The target was small ribosomal subunit protein bS16 from Chlamydiota: MALRIRLRKQGRKNSPFYRLVLVDSKERRDGKYVEALGWYNPLEEGENNFSVEGARVNHWLGHGAELSEKAEALVARASPEVIKKFREHQLAQQDKRRQKRRAAKKAKA

The starting design was an 83-residue helical minibinder: SIEAIQRRLRELKREMGRLKERAERLGFRDLARRLENAQGNIEMWALLEGPTATEADWAEFERIMRERYERIRAEFERRAAAQ

Modelled complex:
Amino acid sequence: MALRIRLRKQGRKNSPFYRLVLVDSKERRDGKYVEALGWYNPLEEGENNFSVEGARVNHWLGHGAELSEKAEALVARASPEVIKKFREHQLAQQDKRRQKRRAAKKAKA
Amino acid sequence: SIEAIQRRLRELKREMGRLKERAERLGFRDLARRLENAQGNIEMWALLEGPTATEADWAEFERIMRERYERIRAEFERRAAAQ
Repeated sequence: MALRIRLRKQGRKNSPFYRLVLVDSKERRDGKYVEALGWYNPLEEGENNFSVEGARVNHWLGHGAELSEKAEALVARASPEVIKKFREHQLAQQDKRRQKRRAAKKAKA
Repeated sequence: SIEAIQRRLRELKREMGRLKERAERLGFRDLARRLENAQGNIEMWALLEGPTATEADWAEFERIMRERYERIRAEFERRAAAQ
């Protein structure tokens, strides 16, 4: 299954609210989600106008879940260490793919 | 205009940053955290709400964030004067 972490907008027109959710990419609509991972209330004042389950996010990213750009921005605020690890892993995967392609090309020569 | 509001919000974010640094130097960690959160909220609004927000939406957001900054600054000045 292709799992994805994203922000789902909820709330009213003048009182927006977002949920950070893990979804199966097969679920096309605003239906079910696999796990609630946090929330964000952009107009709320205070120290806690967002909440992110950093350990749960890290767990799912370690199992290959995708992370949307908007969700990444929220997680970066809440759990920067999780995003640092995620980005390092992505760079390592890119380097592996490049080395694999270069090795395959060289073997054909 | 939306562009003028965006410019003023960028300036406000910089003001928040400068006051945050002053709060850190004086040991006002709670105020520094509130300022950091406010800076982040400006960035997140622009990303999440900004693309579809009307000028009225932007103006209301600016009013909210400026009022929040002024309350934090007033608390900062009061605590700094009491030392």

The site combined target strands (L7, K9, P16, Y18, Y40), helices (K70, A73, L74, R77) and loops (K13, N14, P42 to N49). The binder's second helix lay across the strands and helices, while its third met the loop around target L43. All structures and binding changes here were computed, not observed. Each trial mutated the baseline, the best design up to that point.

Trial 1 made D57E/R71G in the third helix. D57 had no steady target contact, and R71 formed a salt bridge with target E45. The predicted interface was better than the starting design's, and the variant became the baseline. The longer E57 grazed target K13 and N14, while G71 gave up the bridge. An acid reaching toward a lysine may have helped, but so light a contact hardly explained the gain.

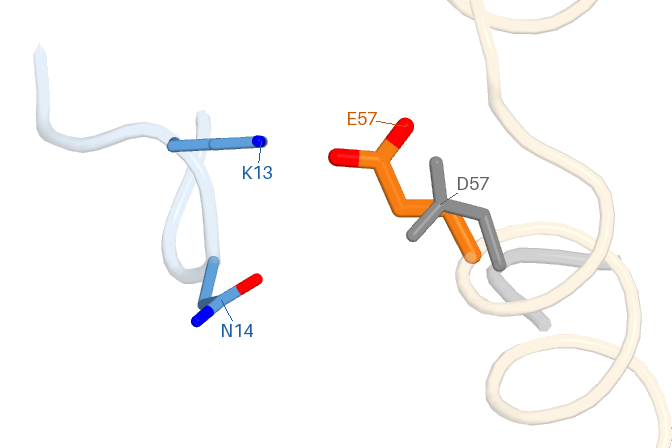
D57E beside target K13 and N14, with the old side chain gray, the new one orange and target residues blue. In every panel, a dashed line is a polar contact in that particular model; the text counts only contacts that most of the models share.

Trial 2 tested L48R/R68E. L48, on the second helix, nestled among target L7, Y18, Y40 and K70; R68 bridged to target E45 and hydrogen-bonded to the backbone of L43 and E44. Next to the baseline, the variant was predicted to bind far worse. The model could not place it reliably. Plausibly, arginine brought charge into a largely nonpolar pocket while glutamate repelled the acidic loop.

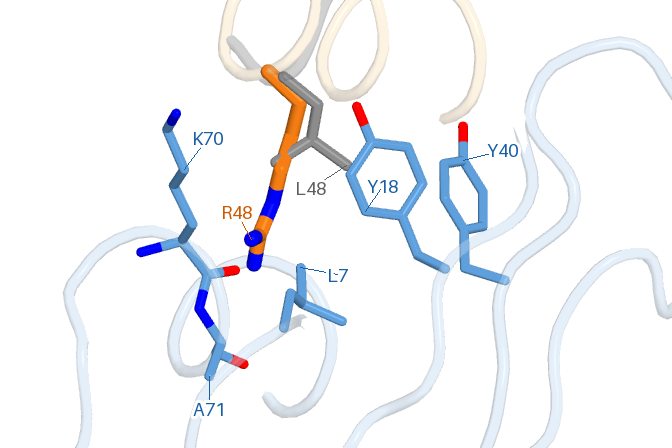
L48R laid onto the earlier pose, among target L7, Y18, Y40 and K70.

Trial 3 paired M44A/L48T. M44 rested against target Y40, A73, L74 and R77, one helical turn from L48 in its pocket. Under these mutations, computed binding was much weaker. No dependable pose emerged, perhaps because shortening both side chains removed too much hydrophobic surface.

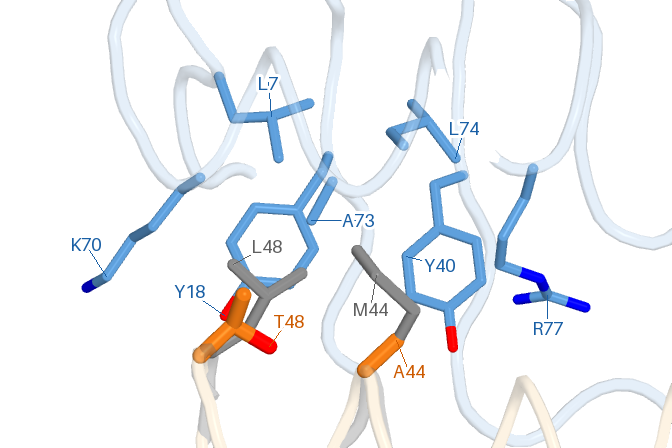
M44A/L48T laid onto the earlier pose, near target L7, Y18, Y40 and L74.

Trial 4 tried L48E/I64V, changing the pocket leucine and a third-helix isoleucine that brushed target L43. By prediction, this was a setback. The binder docked differently: E48 formed a salt bridge with target R19 and a hydrogen bond with Y33, and V64 met target E35 and W60. The acid may have favored polar partners over burial in the pocket.

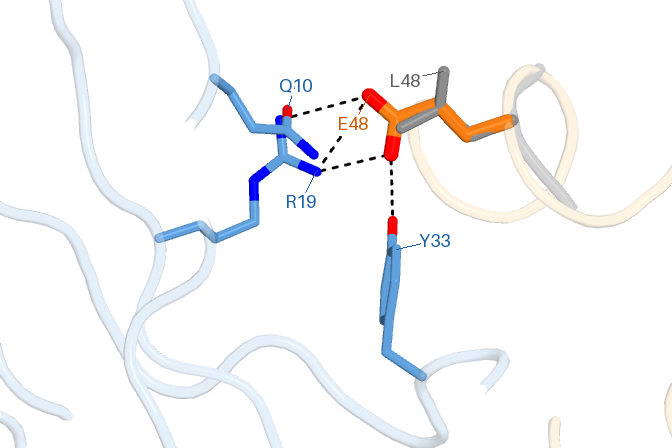
L48E near target Q10, R19 and Y33, with the old binder laid onto the new pose.

Trial 5 introduced G40P/L48Y. G40, on the second helix, only skimmed target R77, and L48 filled its pocket. According to the structural model, the pair greatly decreased binding. The pose was uncertain. Proline tends to break helices and tyrosine may have crowded the pocket, so either could have been responsible.

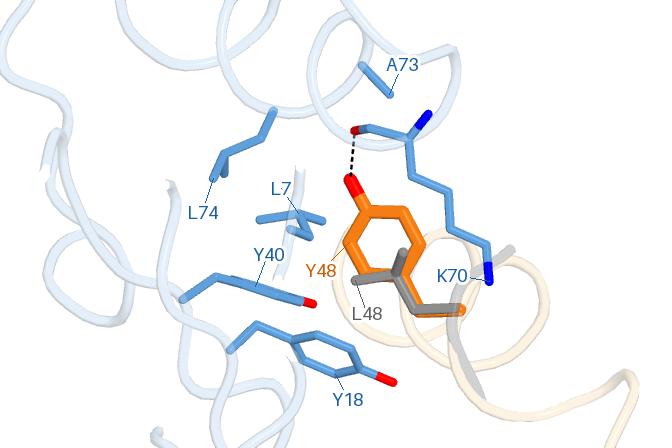
L48Y among target L7, Y18, Y40 and K70.

Trial 6 combined G40R/F61M, replacing the glycine near target R77 and a third-helix phenylalanine that leaned on target L43. The modelled interface was worse than the baseline's. R40 lay against R77, setting like charges together, and M61 scarcely reached L43. Binder N41 traded its hydrogen bond with target Y40 for one with R77, and binder R68 lost its bond to the target E44 backbone. Repulsion and looser packing may both have contributed.

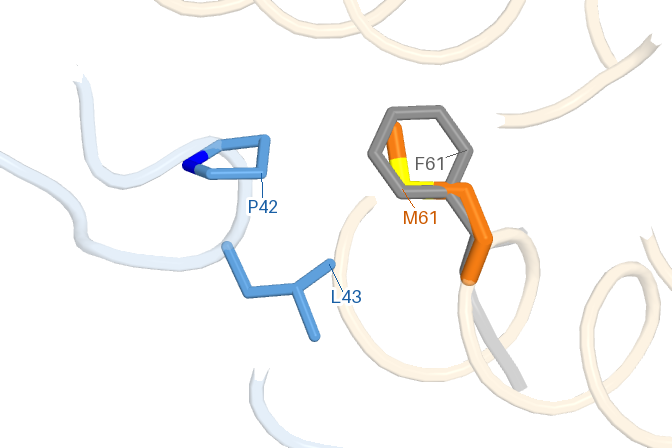
F61M beside target P42 and L43.

Trial 7 made R33F/E49R in the second helix. R33 had a salt bridge with target E47; E49 had one with target K9, packed against P16 and Y18, and hydrogen-bonded to Y18. The variant was expected to bind far less well than the baseline. It had no trustworthy placement. Both charge pairs were removed, and R49 would probably have repelled K9.

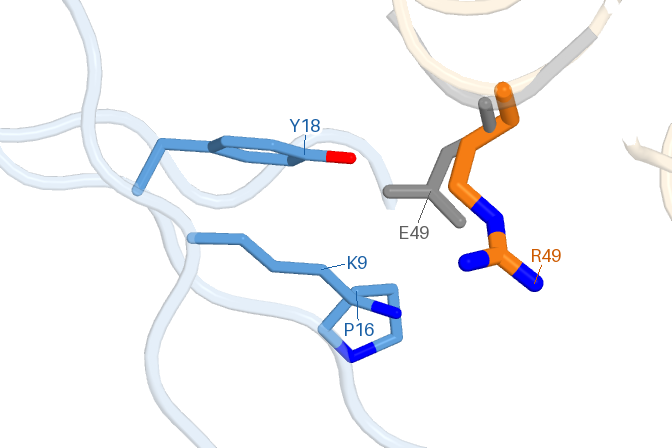
E49R beside target K9, P16 and Y18.

Trial 8 tested R33K/L48F, at the arginine paired with target E47 and the leucine in the pocket. With these mutations, predicted binding was worse. K33 still touched E47 but lacked the salt bridge. F48 kept leucine's neighbors and added a backbone hydrogen bond to target K70, yet binder N41 lost its bond to target Y40. The ring apparently fitted, though perhaps by nudging the helix.

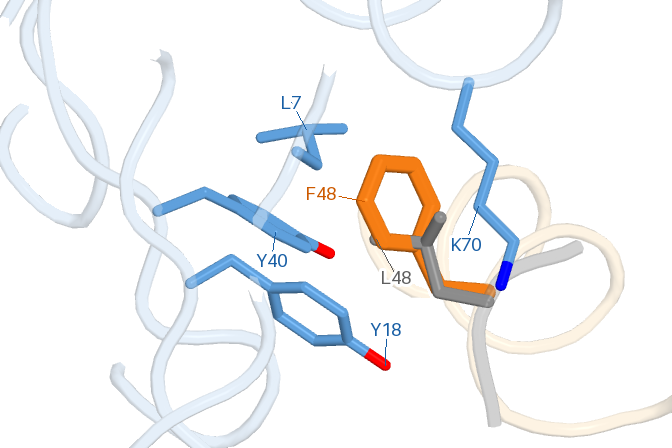
L48F among target L7, Y18, Y40 and K70.

Trial 9 tried M44V/L48Y, altering the two hydrophobic residues that flanked target Y40. The computed result was a large setback. No convincing pose was found. Valine lacks methionine's reach toward target A73 and L74, and tyrosine adds bulk and a hydroxyl, so the pair probably matched the surface poorly.

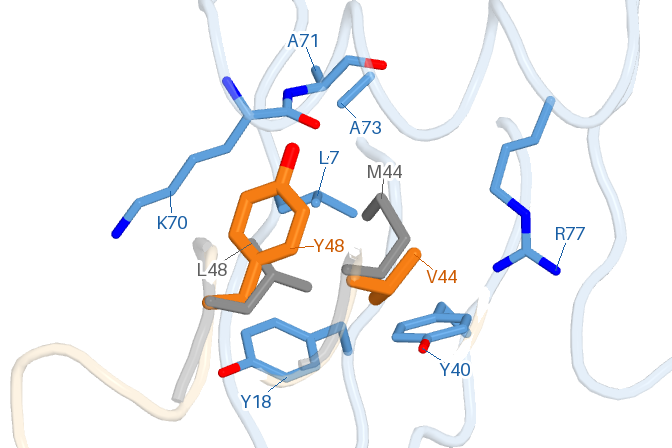
M44V/L48Y laid onto the earlier pose, near target Y18, Y40, K70 and A73.

Trial 10 paired L47K/F61V. L47, on the second helix, lay along target K70, and F61 against target L43. In the model, the mutations sharply decreased binding. K47 contacted target A73 instead, possibly avoiding the like charge of K70, while the smaller V61 still met L43. New hydrogen bonds formed with target R77, but those from binder N41 to target Y40 and binder R68 to target E44 disappeared, as in trial 6. Both trials removed the ring at 61, which may have steadied the binder against this loop.

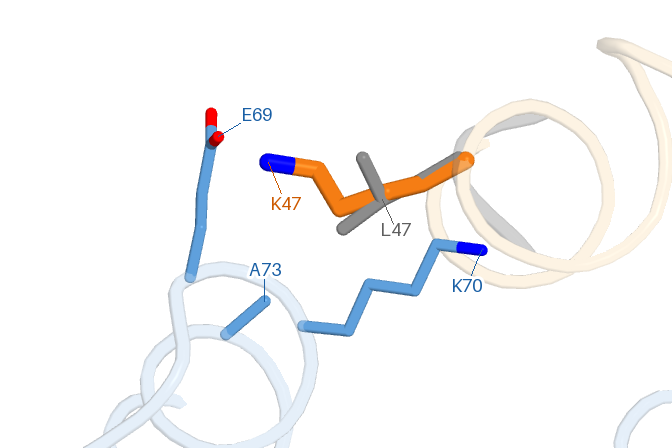
L47K near target E69, K70 and A73.

Trial 11 introduced D30R/E49W. D30, on the second helix, made glancing contact with target E47, and E49 paired with target K9 and Y18. The predicted interface was far poorer than the baseline's. The binder's position was unresolved. Arginine near E47 seemed chemically reasonable, leaving the bulky, uncharged tryptophan as the likelier cause.

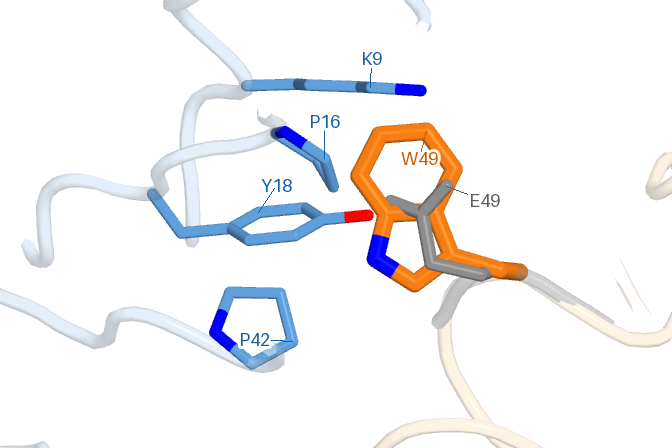
E49W laid onto the earlier pose, near target K9, P16, Y18 and P42.

Trial 12 combined G40A/L48S, at the glycine skimming target R77 and the pocket leucine. Relative to the baseline, modelled binding was far worse. The complex could not be predicted with confidence. Alanine usually suits a helix, so suspicion fell mainly on serine, too small and polar to fill the pocket.

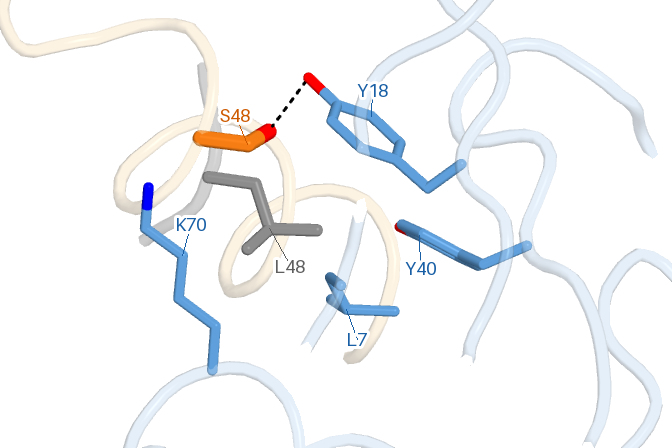
L48S among target L7, Y18, Y40 and K70.

Trial 13 made L47N/L48Y, replacing adjacent leucines that both touched target K70. Under this pair, binding was predicted to fall steeply. Again no reliable pose emerged. Asparagine offers little grip on a lysine's hydrocarbon stem, and L48Y had now fared badly with three different partners, suggesting that tyrosine itself fitted poorly.

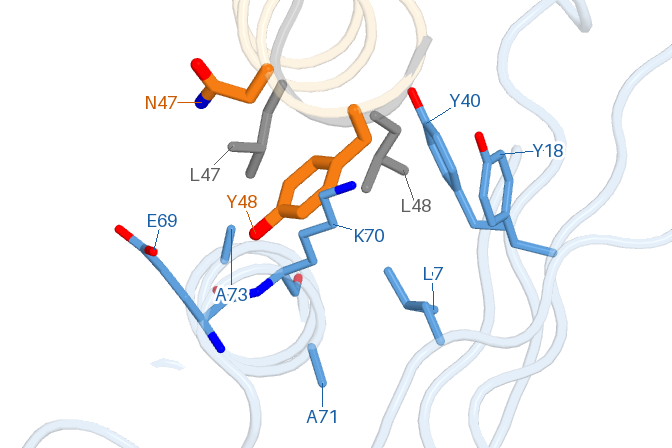
L47N/L48Y laid onto the earlier pose, near target Y18, Y40, E69 and K70.

Trial 14 tested N37I/E49K. N37, on the second helix, made hydrogen bonds involving backbone atoms with target E47 and R77, and E49 bridged to target K9. This was likely a major setback, by the model's estimate. The pose remained in doubt. Isoleucine's side chain cannot hydrogen-bond, and lysine would have faced another lysine. Like arginine and tryptophan before it, K49 could not supply the acid that K9 seemed to need.

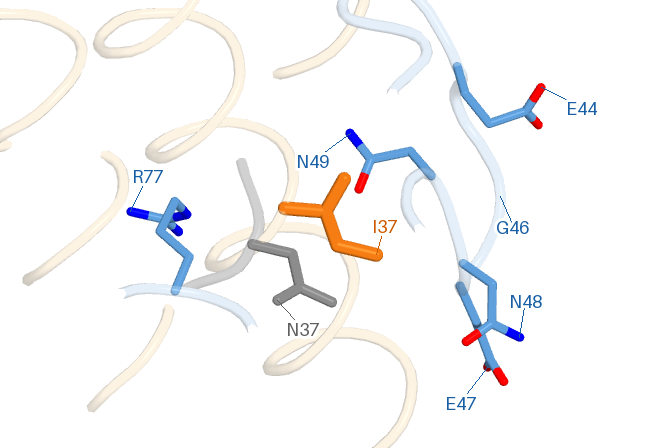
N37I near target G46, E47, N49 and R77.

Trial 15 tried E60Q/E67R, at two third-helix glutamates with no steady target contact. According to the model, the pair increased binding, and it joined D57E/R71G in the baseline. Q60 packed against target L43, and R67 formed a salt bridge with target E45. Binder R34 switched its bridge from target E45 to E47, binder W45 met target P42, and binder R68 lost its bonds to the loop backbone. Removing negative charge near this acidic loop probably helped, though neither mutation was tested alone.

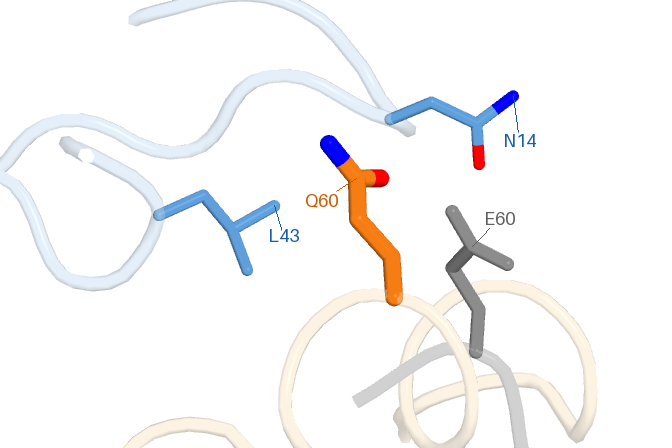
E60Q beside target N14 and L43.

Trial 16 paired N41G/L48I in the second helix. N41 hydrogen-bonded to target Y40 and N49, and L48 occupied its pocket. The computed interface was much worse than that of the new baseline. The pose shifted, with G41 only brushing target Y40 and P42, and I48 keeping target L7, Y18 and K70 but losing Y40. Both mutations thus loosened the hold on Y40, a plausible reason for the drop.

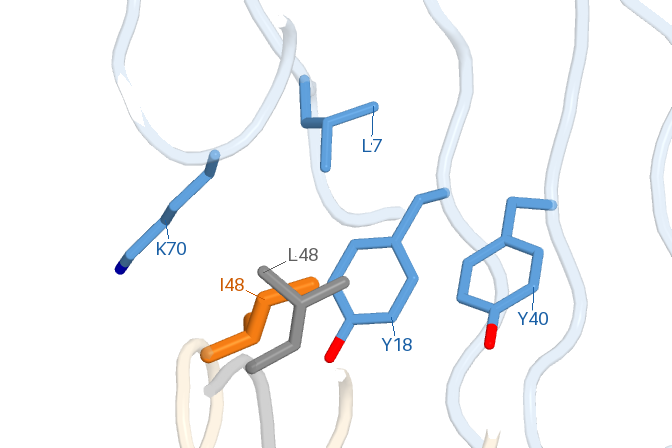
L48I among target L7, Y18, Y40 and K70.

Trial 17 introduced M44G/I64Y. M44 covered target Y40, A73 and L74, and I64 lay against target L43 and E45. Compared with the baseline, the variant was predicted to bind far more weakly. Y64 kept contact with L43 and hydrogen-bonded to its backbone and to E45, but G44 retained only a faint touch on Y40. Binder R34 also lost its bridge to target E47. The new hydrogen bonds apparently could not offset the missing methionine, though tyrosine's own effect was unknown.

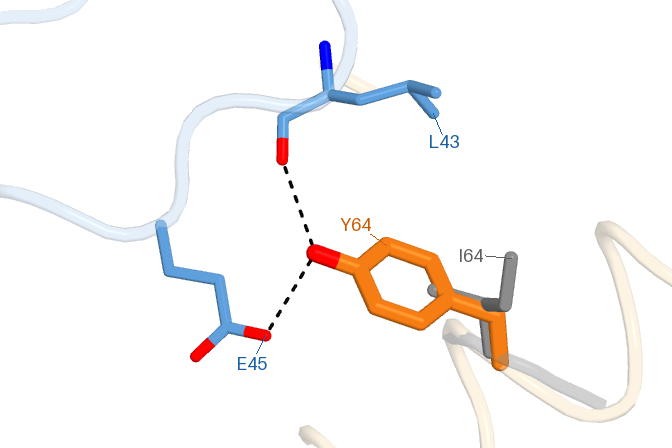
I64Y near target L43 and E45, with the old binder laid onto the new pose.

Trial 18 combined N41D/T54D. N41 bonded to target Y40 and N49, while T54, in the loop before the third helix, had no steady target contact. With these mutations, predicted binding was better, and both were kept. D41 preserved the two hydrogen bonds and added a salt bridge with target R77, although binder N37 lost a hydrogen bond to R77. D54 bridged to target K13. Each acid found a basic partner, so the gain may have been shared.

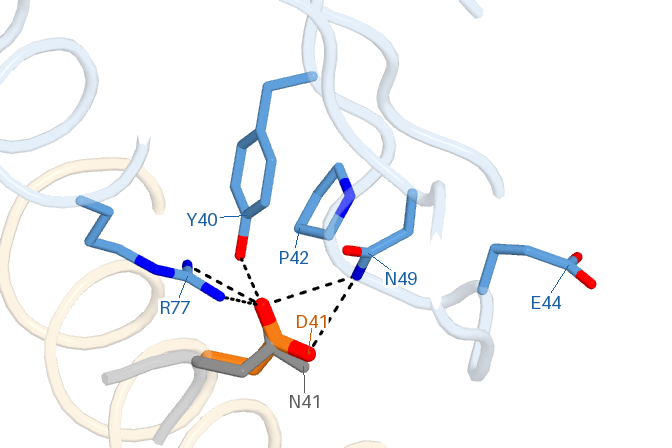
N41D among target Y40, P42, E44, N49 and R77.

The best design overall carried N41D/T54D/D57E/E60Q/E67R/R71G, had a confidently modelled interface, and was predicted to bind far better than the start: SIEAIQRRLRELKREMGRLKERAERLGFRDLARRLENAQGDIEMWALLEGPTADEAEWAQFERIMRRRYEGIRAEFERRAAAQ

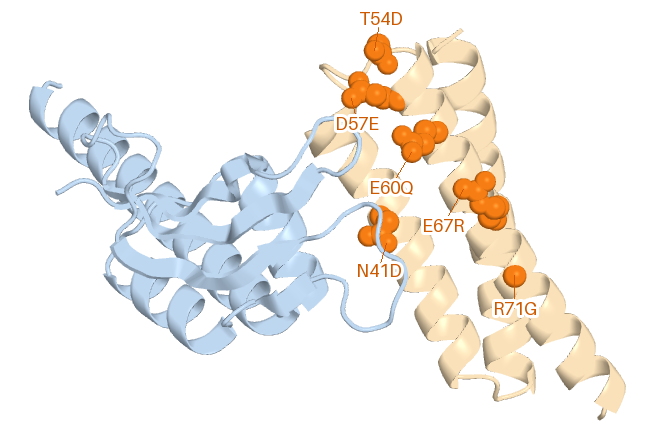
The final complex, with the target pale blue, the binder pale orange and side chains that differ from the start as orange spheres.

Because mutations came in pairs, the preferences at single positions were inferences. The predictions favored a hydrophobic center on the second helix: a long M44 over target Y40, A73 and L74, L47 along target K70, and L48 among target L7, Y18, Y40 and K70. Every variant that replaced L48 did worse, even with isoleucine or phenylalanine, as did every one that shortened M44.

Around that center, the model favored acids facing the target's basic residues: E49 at target K9 and Y18, D41 at target R77, Y40 and N49, and D54 and E57 near target K13. Binder N37 kept a backbone hydrogen bond with R77, and binder W45, F61 and I64 enclosed target L43. Less negative charge at binder 60 and 67 also seemed helpful, although their new contacts were not among the final model's main ones.

The predictions argued against charged, small or oversized residues at binder 48, against losing the acid at 49, the hydrogen bonds at 41 or the ring at 61, and against positive charge facing target K9, K70 or R77.